# Mutations in a minibinder against a Nostocales hydrogenase maturation protease

The target is a hydrogenase maturation protease from Nostocales.

Target sequence: MDNVIINTYPAILLIGYGNELRSDDGIGQRVSNLIASWKLANLYTLCVHQLTPELAEILVNFDVAIFVDAYPATVEQDVQVSPIELVDTSVTMGHSSNPCYLLALTQALYGRSPQAWWVTVPGVNFELGETLSPVAEQKIEVALQQINHLLKTVDSR

Starting binder sequence: SIVDYLDRKGKAVVKDPKELKKFFRALRQFKKLLKSDHPQAAELAATLAEHMKEMLKEAEEENKQ

The two are predicted to dock like this:
């Protein structure tokens, strides 16, 4: 009896990151928690304060990674969804919050890295606080729609 | 060697077991990069060494409080 799964679903890791004590910098973690409630079988979620090198050990096990972060913006700016390209020069940034470094590290350590996307969500208040602004709450809804669309695209290949 | 230095400092300075585990995972990655043929391995290793030095600095500050 052949039980090998020939057409496996892509394993997808979504990492929401940011400082939940800095108001809208908590957007990434909020999005990750909301998406976790979707209970999708091929989707795994993590919430972290910041990206760190030990995540490379986790990332190597996935086909797709989605990084969700806040960015300082005006109310007129919107959610951005961008593929992350592995480029030789990106590793010189030396910034632990940059997914490009983490993906390059994963490639160098393990010989592979997931296909990756960076979702950046506008925030307007980054002062000390645990409450998201009304603008951030609205943009989170947009981010959920964009991520849902992205997930359907990567699942269909 | 920088590996021996980081090993000694991690053991001496990092008291939180969770942070110590993270520190030594980073050191294991660093050692692997030193053996890697990847063209960016040296640059990646340098960034990782700076990360571990930051962890040591933070642990030293916590020990003084």

All structures and binding changes here are computational predictions, not measurements.

## The helix 3 edge and the acidic patch

Once p.Glu43Phe is made in helix 3, the binder is predicted to grip the target more loosely than the starting sequence does. Glu43 rests against target Val91, whereas the ring meets target Ser90 and Met93. Losses elsewhere, including the salt bridge from binder Arg28 to target Glu57, may outweigh this new packing.

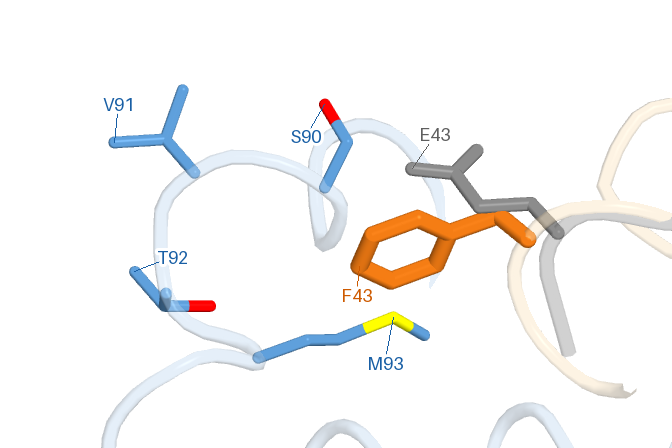
Binder mutation p.Glu43Phe near target Ser90, Val91 and Met93, with the old side chain gray, the new one orange and target residues blue. Throughout, dashed lines are the polar contacts of just the one model drawn; the text goes by what most predictions agree on, which may be fewer bonds.

With p.Arg25Lys in helix 2, modelled binding rises. Lysine keeps the salt bridge to target Glu57 and shifts its packing there from target Glu54. Binder Arg28 and Gln40 lose polar contacts, so the interface offers no clear reason for the gain. This mutant becomes the parent sequence, on which further mutations are built.

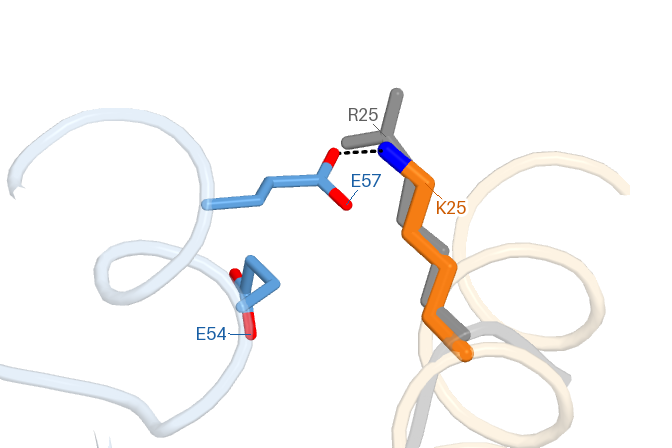
Mutation p.Arg25Lys beside target Glu54 and Glu57.

## The hydrophobic face around target Leu105

Predicted engagement by the p.Gln29Leu + p.Glu43Trp + p.Leu44Phe mutant wanes sharply. Binder Leu29 cannot make glutamine's hydrogen bond to the target Pro53 backbone, and Phe44 reaches target Ala108 but loses a backbone hydrogen bond to target Tyr101. Binder Trp43 adds packing, while Lys25 loses its salt bridge.

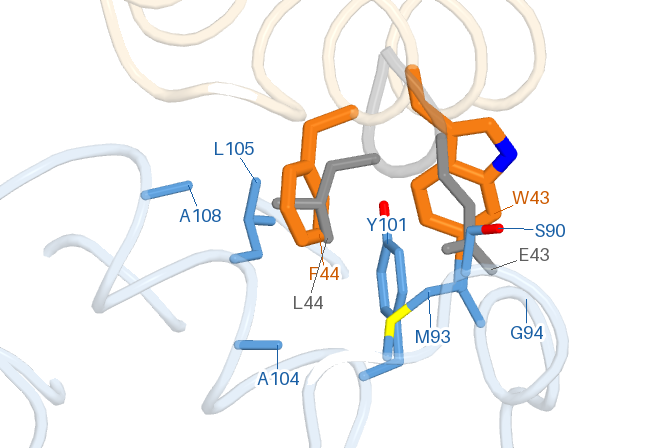
Mutations p.Glu43Trp + p.Leu44Phe near target Met93, Tyr101 and Ala108.

Binding after p.Leu44Phe alone is predicted to be greatly reduced. The ring again gains target Ala108 at the cost of target Met93 and the Tyr101 hydrogen bond. Binder Lys25 and Lys32 also lose polar contacts, suggesting that in this parent sequence the extra bulk unsettles helix 2.

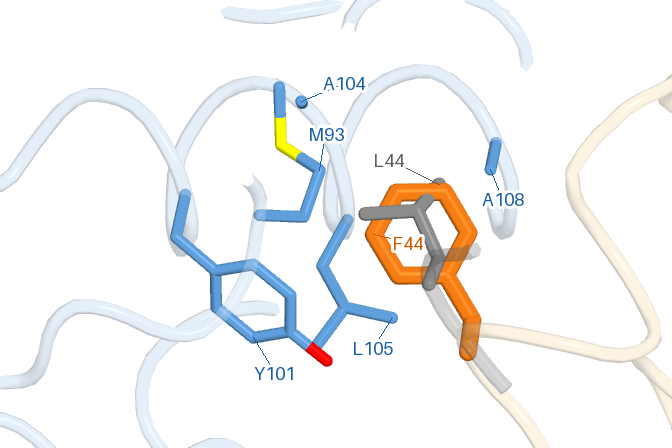
Mutation p.Leu44Phe among target Met93, Tyr101, Leu105 and Ala108.

Once p.Leu33His + p.Gln40His + p.Leu44Lys is introduced, the expected grip is far looser. No reliable bound structure emerges. Both replaced leucines lie against target Leu105 in the parent sequence, so the cost of burying polar or charged groups is a plausible cause.

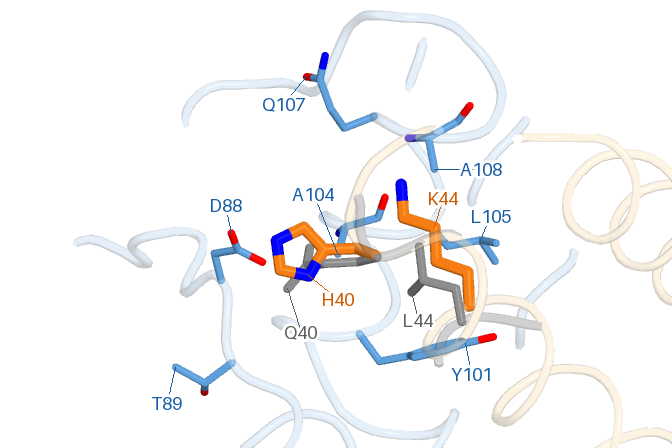
Mutations p.Gln40His + p.Leu44Lys, overlaid on the parent pose, near target Asp88, Tyr101 and Leu105.

## The surface around target Pro53

With p.Lys9Arg + p.Ala26Val + p.His51Phe, computed binding rises. Binder Val26 reaches target Pro53, where alanine has no stable contact. Binder Phe51 gives up histidine's hydrogen bond to target Ser96 and covers target Thr52 and Pro53, while Arg9 stays off the interface. Nonpolar cover for the proline probably helps, although no mutation is tested alone. All three enter the parent sequence.

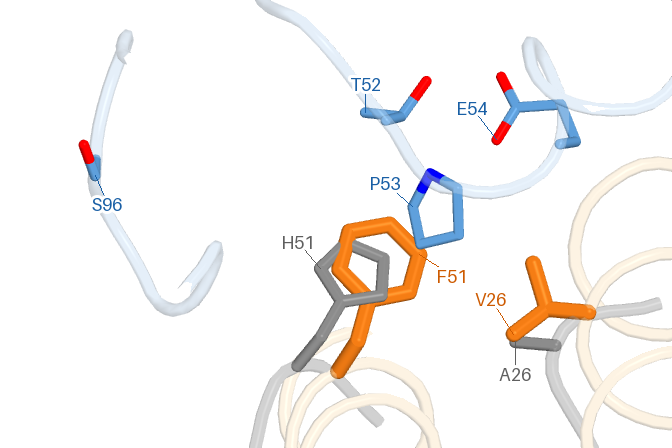
Mutations p.Ala26Val + p.His51Phe around target Thr52, Pro53 and Ser96.

Modelled engagement by the p.Val26Thr + p.His38Lys + p.Glu43Ser mutant falls steeply. Binder Thr26 still meets target Pro53, binder Lys38 still meets target Ala108, and position 43 remains peripheral. These nearly unchanged contacts do not explain the loss.

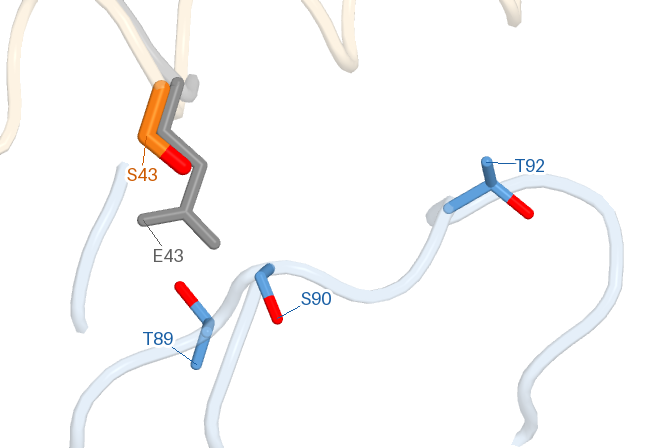
Mutation p.Glu43Ser near target Thr89, Ser90 and Thr92.

Predicted binding after p.Lys25Arg + p.Val26Lys + p.Gln40Tyr is much reduced. Binder Lys26 gains a salt bridge to target Glu54, and Tyr40 a hydrogen bond to target Asp88. However, binder Leu48 leaves target Leu105 and binder Phe51 leaves target Thr52. The new polar pairs, which must shed water to form, may not repay the lost packing.

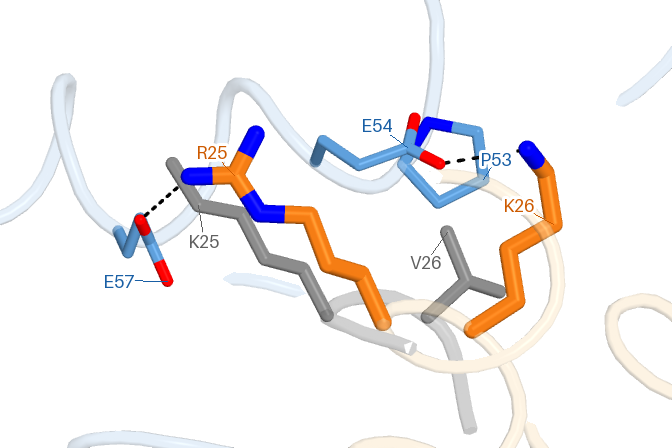
Mutations p.Lys25Arg + p.Val26Lys facing target Pro53, Glu54 and Glu57.

## The contact helices and their connecting loop

Once p.Lys25Gln + p.Gln40Asn + p.Thr47Ile is made, the binder is expected to hold about as tightly as the parent sequence, which is retained. Binder Gln25 replaces the salt bridge to target Glu57 with a hydrogen bond, suggesting that a charge is not essential here. Binder Ile47 keeps threonine's partners, target Met93 and Tyr101, and Asn40 only grazes target Thr89.

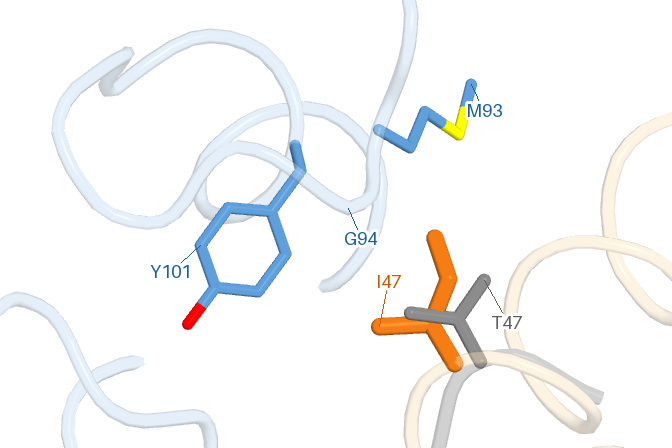
Mutation p.Thr47Ile beside target Met93, Gly94 and Tyr101.

With p.Lys22Arg + p.Leu33Pro + p.Glu54Ile, modelled binding drops sharply, and the binder cannot be placed with confidence. The binder's own Glu54 has no stable target contact to lose, but its Leu33 lies against target Leu109. Proline there lacks a backbone hydrogen-bond donor and may distort helix 2.

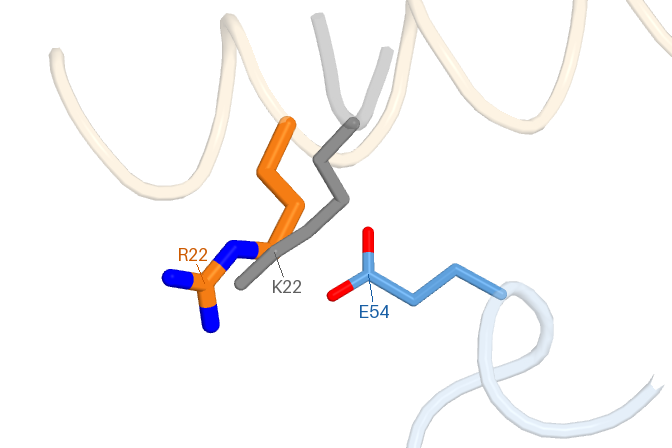
Mutation p.Lys22Arg near target Glu54.

Engagement by the p.Lys25Asn + p.Ser36Trp + p.Thr47Ser mutant is predicted to weaken greatly. Binder Asn25 keeps only a hydrogen bond to target Glu57, and Ser47 loses target Met93. Binder Trp36 settles against target Ala108 as binder His38 leaves it, so the large ring seems merely to displace an existing contact.

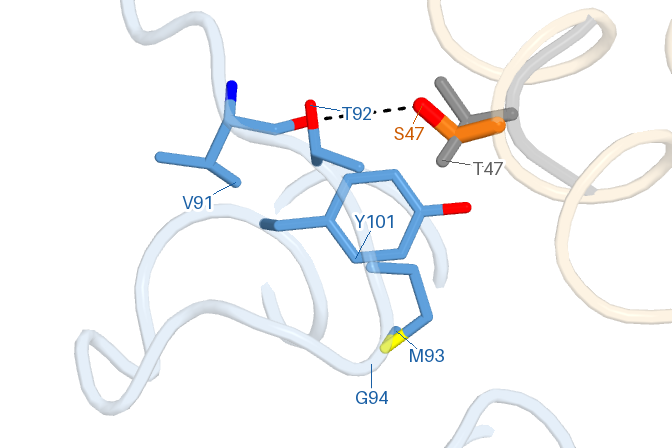
Mutation p.Thr47Ser near target Val91, Met93 and Tyr101.

Computed binding after p.Gln29Trp + p.Leu33Ile + p.Gln40Thr is far lower. Binder Trp29 spreads onto target Glu54 and Glu57 but forfeits the hydrogen bond to target Pro53. Binder Ile33 moves from target Leu109 to Leu105, and Thr40 adds target Met93. Binder Leu44 loses target Tyr101, perhaps because the helices now sit differently.

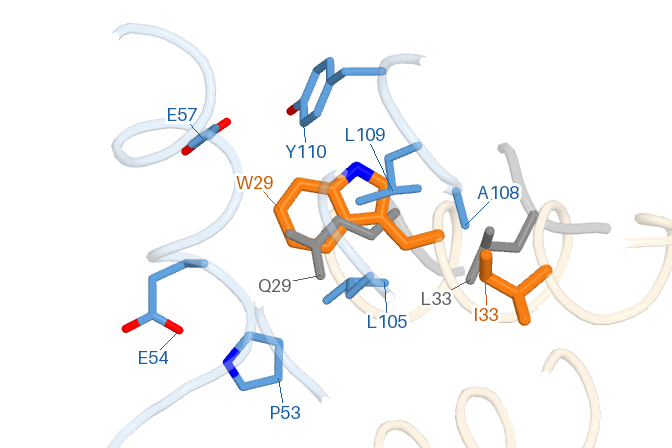
Mutations p.Gln29Trp + p.Leu33Ile near target Pro53, Glu57, Leu105 and Leu109.

Once p.Lys25Arg + p.Gln29Ser + p.Leu44Pro is introduced, the predicted grip is much looser, with no dependable bound arrangement. Proline may disrupt helix 3 where it meets target Tyr101 and Leu105, and serine is probably too short to reproduce glutamine's contacts.

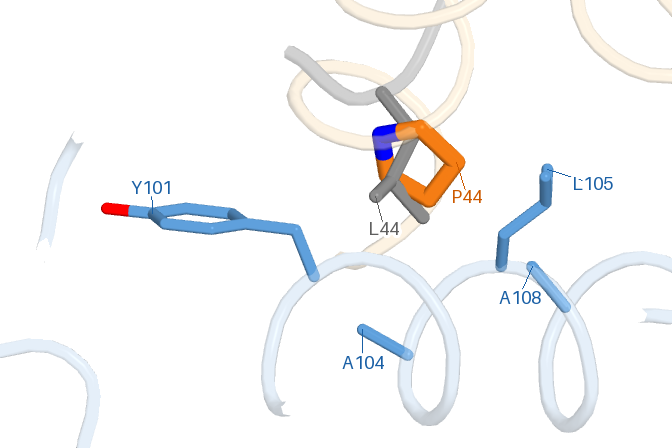
Mutation p.Leu44Pro near target Tyr101, Ala104 and Leu105.

With p.Ser36Glu, modelled binding drops steeply, and the binder's placement becomes uncertain. This loop serine only brushes target Ala108. A charge beside that nonpolar surface may be costly, but so light a contact hardly accounts for the size of the effect.

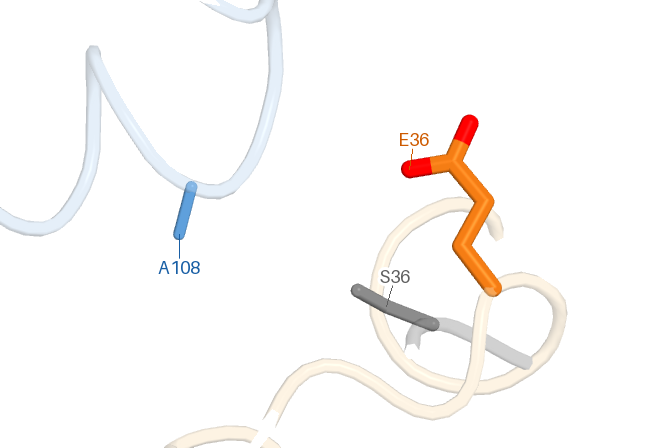
Mutation p.Ser36Glu, overlaid on the parent pose, beside target Ala108.

Expected engagement by the p.Lys22Ile + p.Leu48Ala + p.Phe51Val mutant wanes severely, and no convincing complex results. In the parent sequence, Leu48 spans target Pro53 and Leu105, and Phe51 covers target Thr52 and Pro53. Shrinking both probably hollows out this patch, while Ile22 removes a positive charge beside target Glu54.

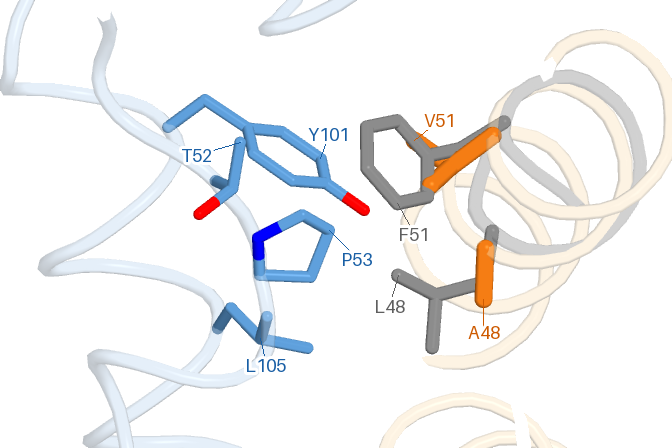
Mutations p.Leu48Ala + p.Phe51Val, overlaid on the parent pose, near target Thr52, Pro53 and Leu105.

## The interface center and outlying helix 1

Binding after p.Leu44Phe, now in the parent sequence carrying Val26 and Phe51, is predicted to be greatly reduced. The binder adopts a different pose, in which the ring touches only target Tyr101, without the backbone hydrogen bond or target Leu105. These surroundings apparently accommodate the ring poorly.

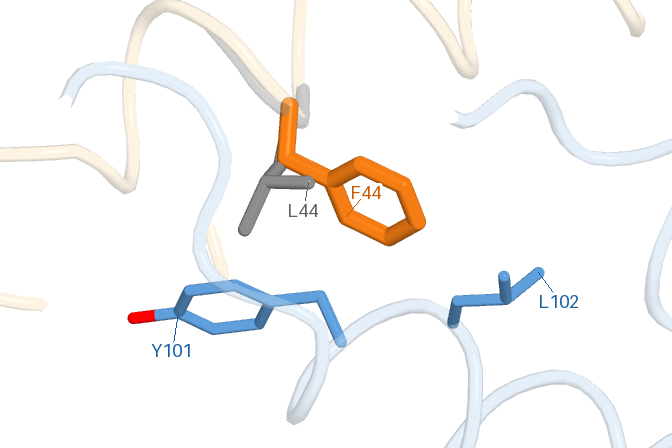
Mutation p.Leu44Phe near target Tyr101 and Leu102, with the parent binder overlaid on the new pose.

Once p.Ala12Glu is made, the computed grip stays about the same. Neither residue at this helix 1 position makes lasting contact with the target, which fits the neutral outcome. The mutation is not kept.

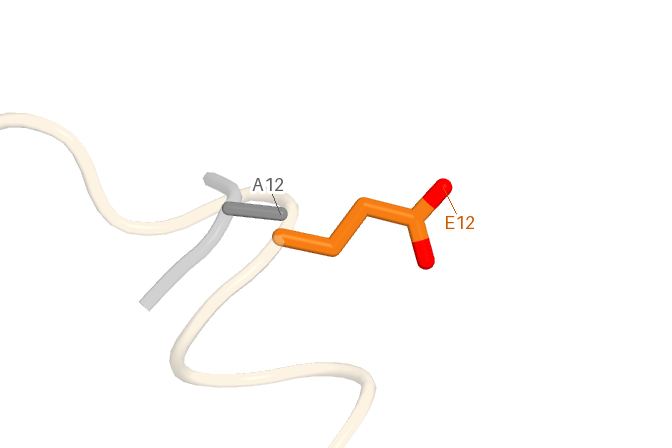
Mutation p.Ala12Glu, with no target residue close enough to draw.

With p.Gln29Asn, predicted binding drops. Asparagine retains target Leu109 but loses both the packing and the backbone hydrogen bond at target Pro53. One methylene shorter, it probably leaves a polar amide in the interface without a partner.

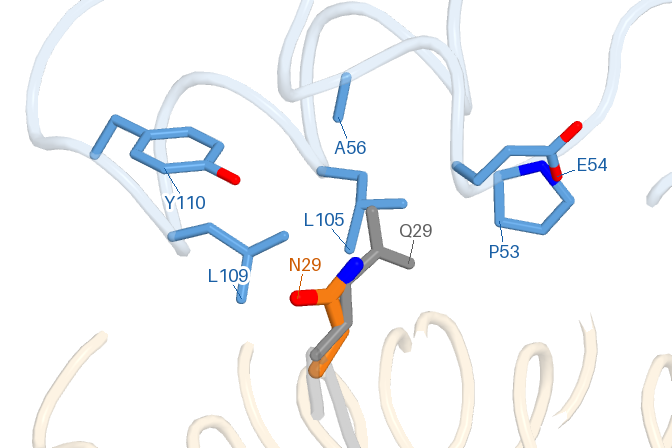
Mutation p.Gln29Asn near target Pro53 and Leu109.

Modelled engagement by the p.Arg28Lys + p.Gln29Leu + p.Leu44Phe mutant intensifies, and all three mutations are kept. Binder Lys28 forms a salt bridge to target Glu57 that the parent's arginine lacks, while Leu29 touches only target Leu109. Binder Phe44 nestles among target Val91, Tyr101, Ala104, Leu105 and Ala108. Its backbone hydrogen bond to target Tyr101 disappears, but binder Thr47 now bonds to that residue. Binder Lys32 loses its hydrogen bond to target Leu109 and gains packing against target Tyr110.

The ring's value appears to depend on its neighbors, since p.Leu44Phe fares badly alone and also alongside Leu29 and Trp43 in an earlier parent sequence. No single mutation can take the credit.

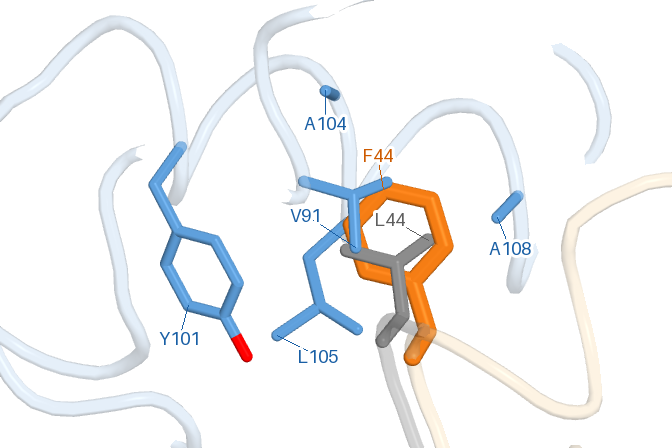
Mutation p.Leu44Phe among target Val91, Tyr101, Ala104, Leu105 and Ala108.

## The whole interface

The best design is this last mutant, predicted to bind far better than the starting sequence. It carries p.Lys9Arg + p.Arg25Lys + p.Ala26Val + p.Arg28Lys + p.Gln29Leu + p.Leu44Phe + p.His51Phe.

Final binder sequence: SIVDYLDRRGKAVVKDPKELKKFFKVLKLFKKLLKSDHPQAAEFAATLAEFMKEMLKEAEEENKQ

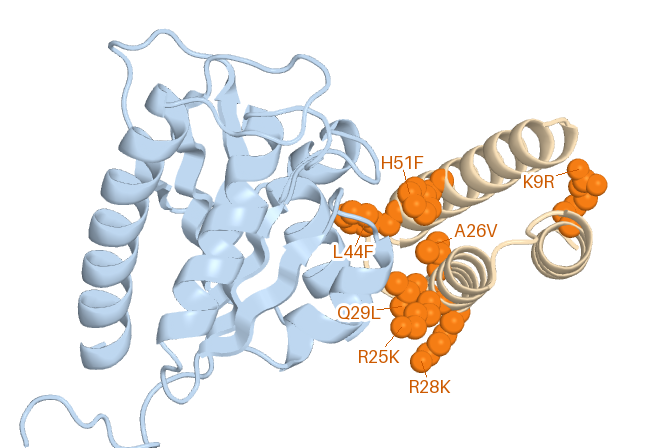
The final complex, with the target pale blue, the binder pale orange and side chains that differ from the start as orange spheres.

The predictions favor nonpolar cover for two target surfaces. The patch around target Pro53 suits binder Val26, Leu48 and Phe51. The helical face from target Tyr101 to Leu109 suits leucine at binder position 33 and a hydrophobic residue at 44. Phenylalanine at 44 is favored only together with Lys28 and Leu29; otherwise, Leu44 and the hydrogen-bonding Gln29 are preferred. Beside target Glu54 and Glu57, the favored binder has lysines at 22, 25 and 28, although glutamine at 25 is tolerated in one combination.

The predictions disfavor glutamate at binder position 36, asparagine at 29 and phenylalanine at 43. Combined mutants also argue, less directly, against proline or polar residues at 33 and 44, smaller side chains at 48 and 51, and new polar contacts gained at the expense of hydrophobic packing.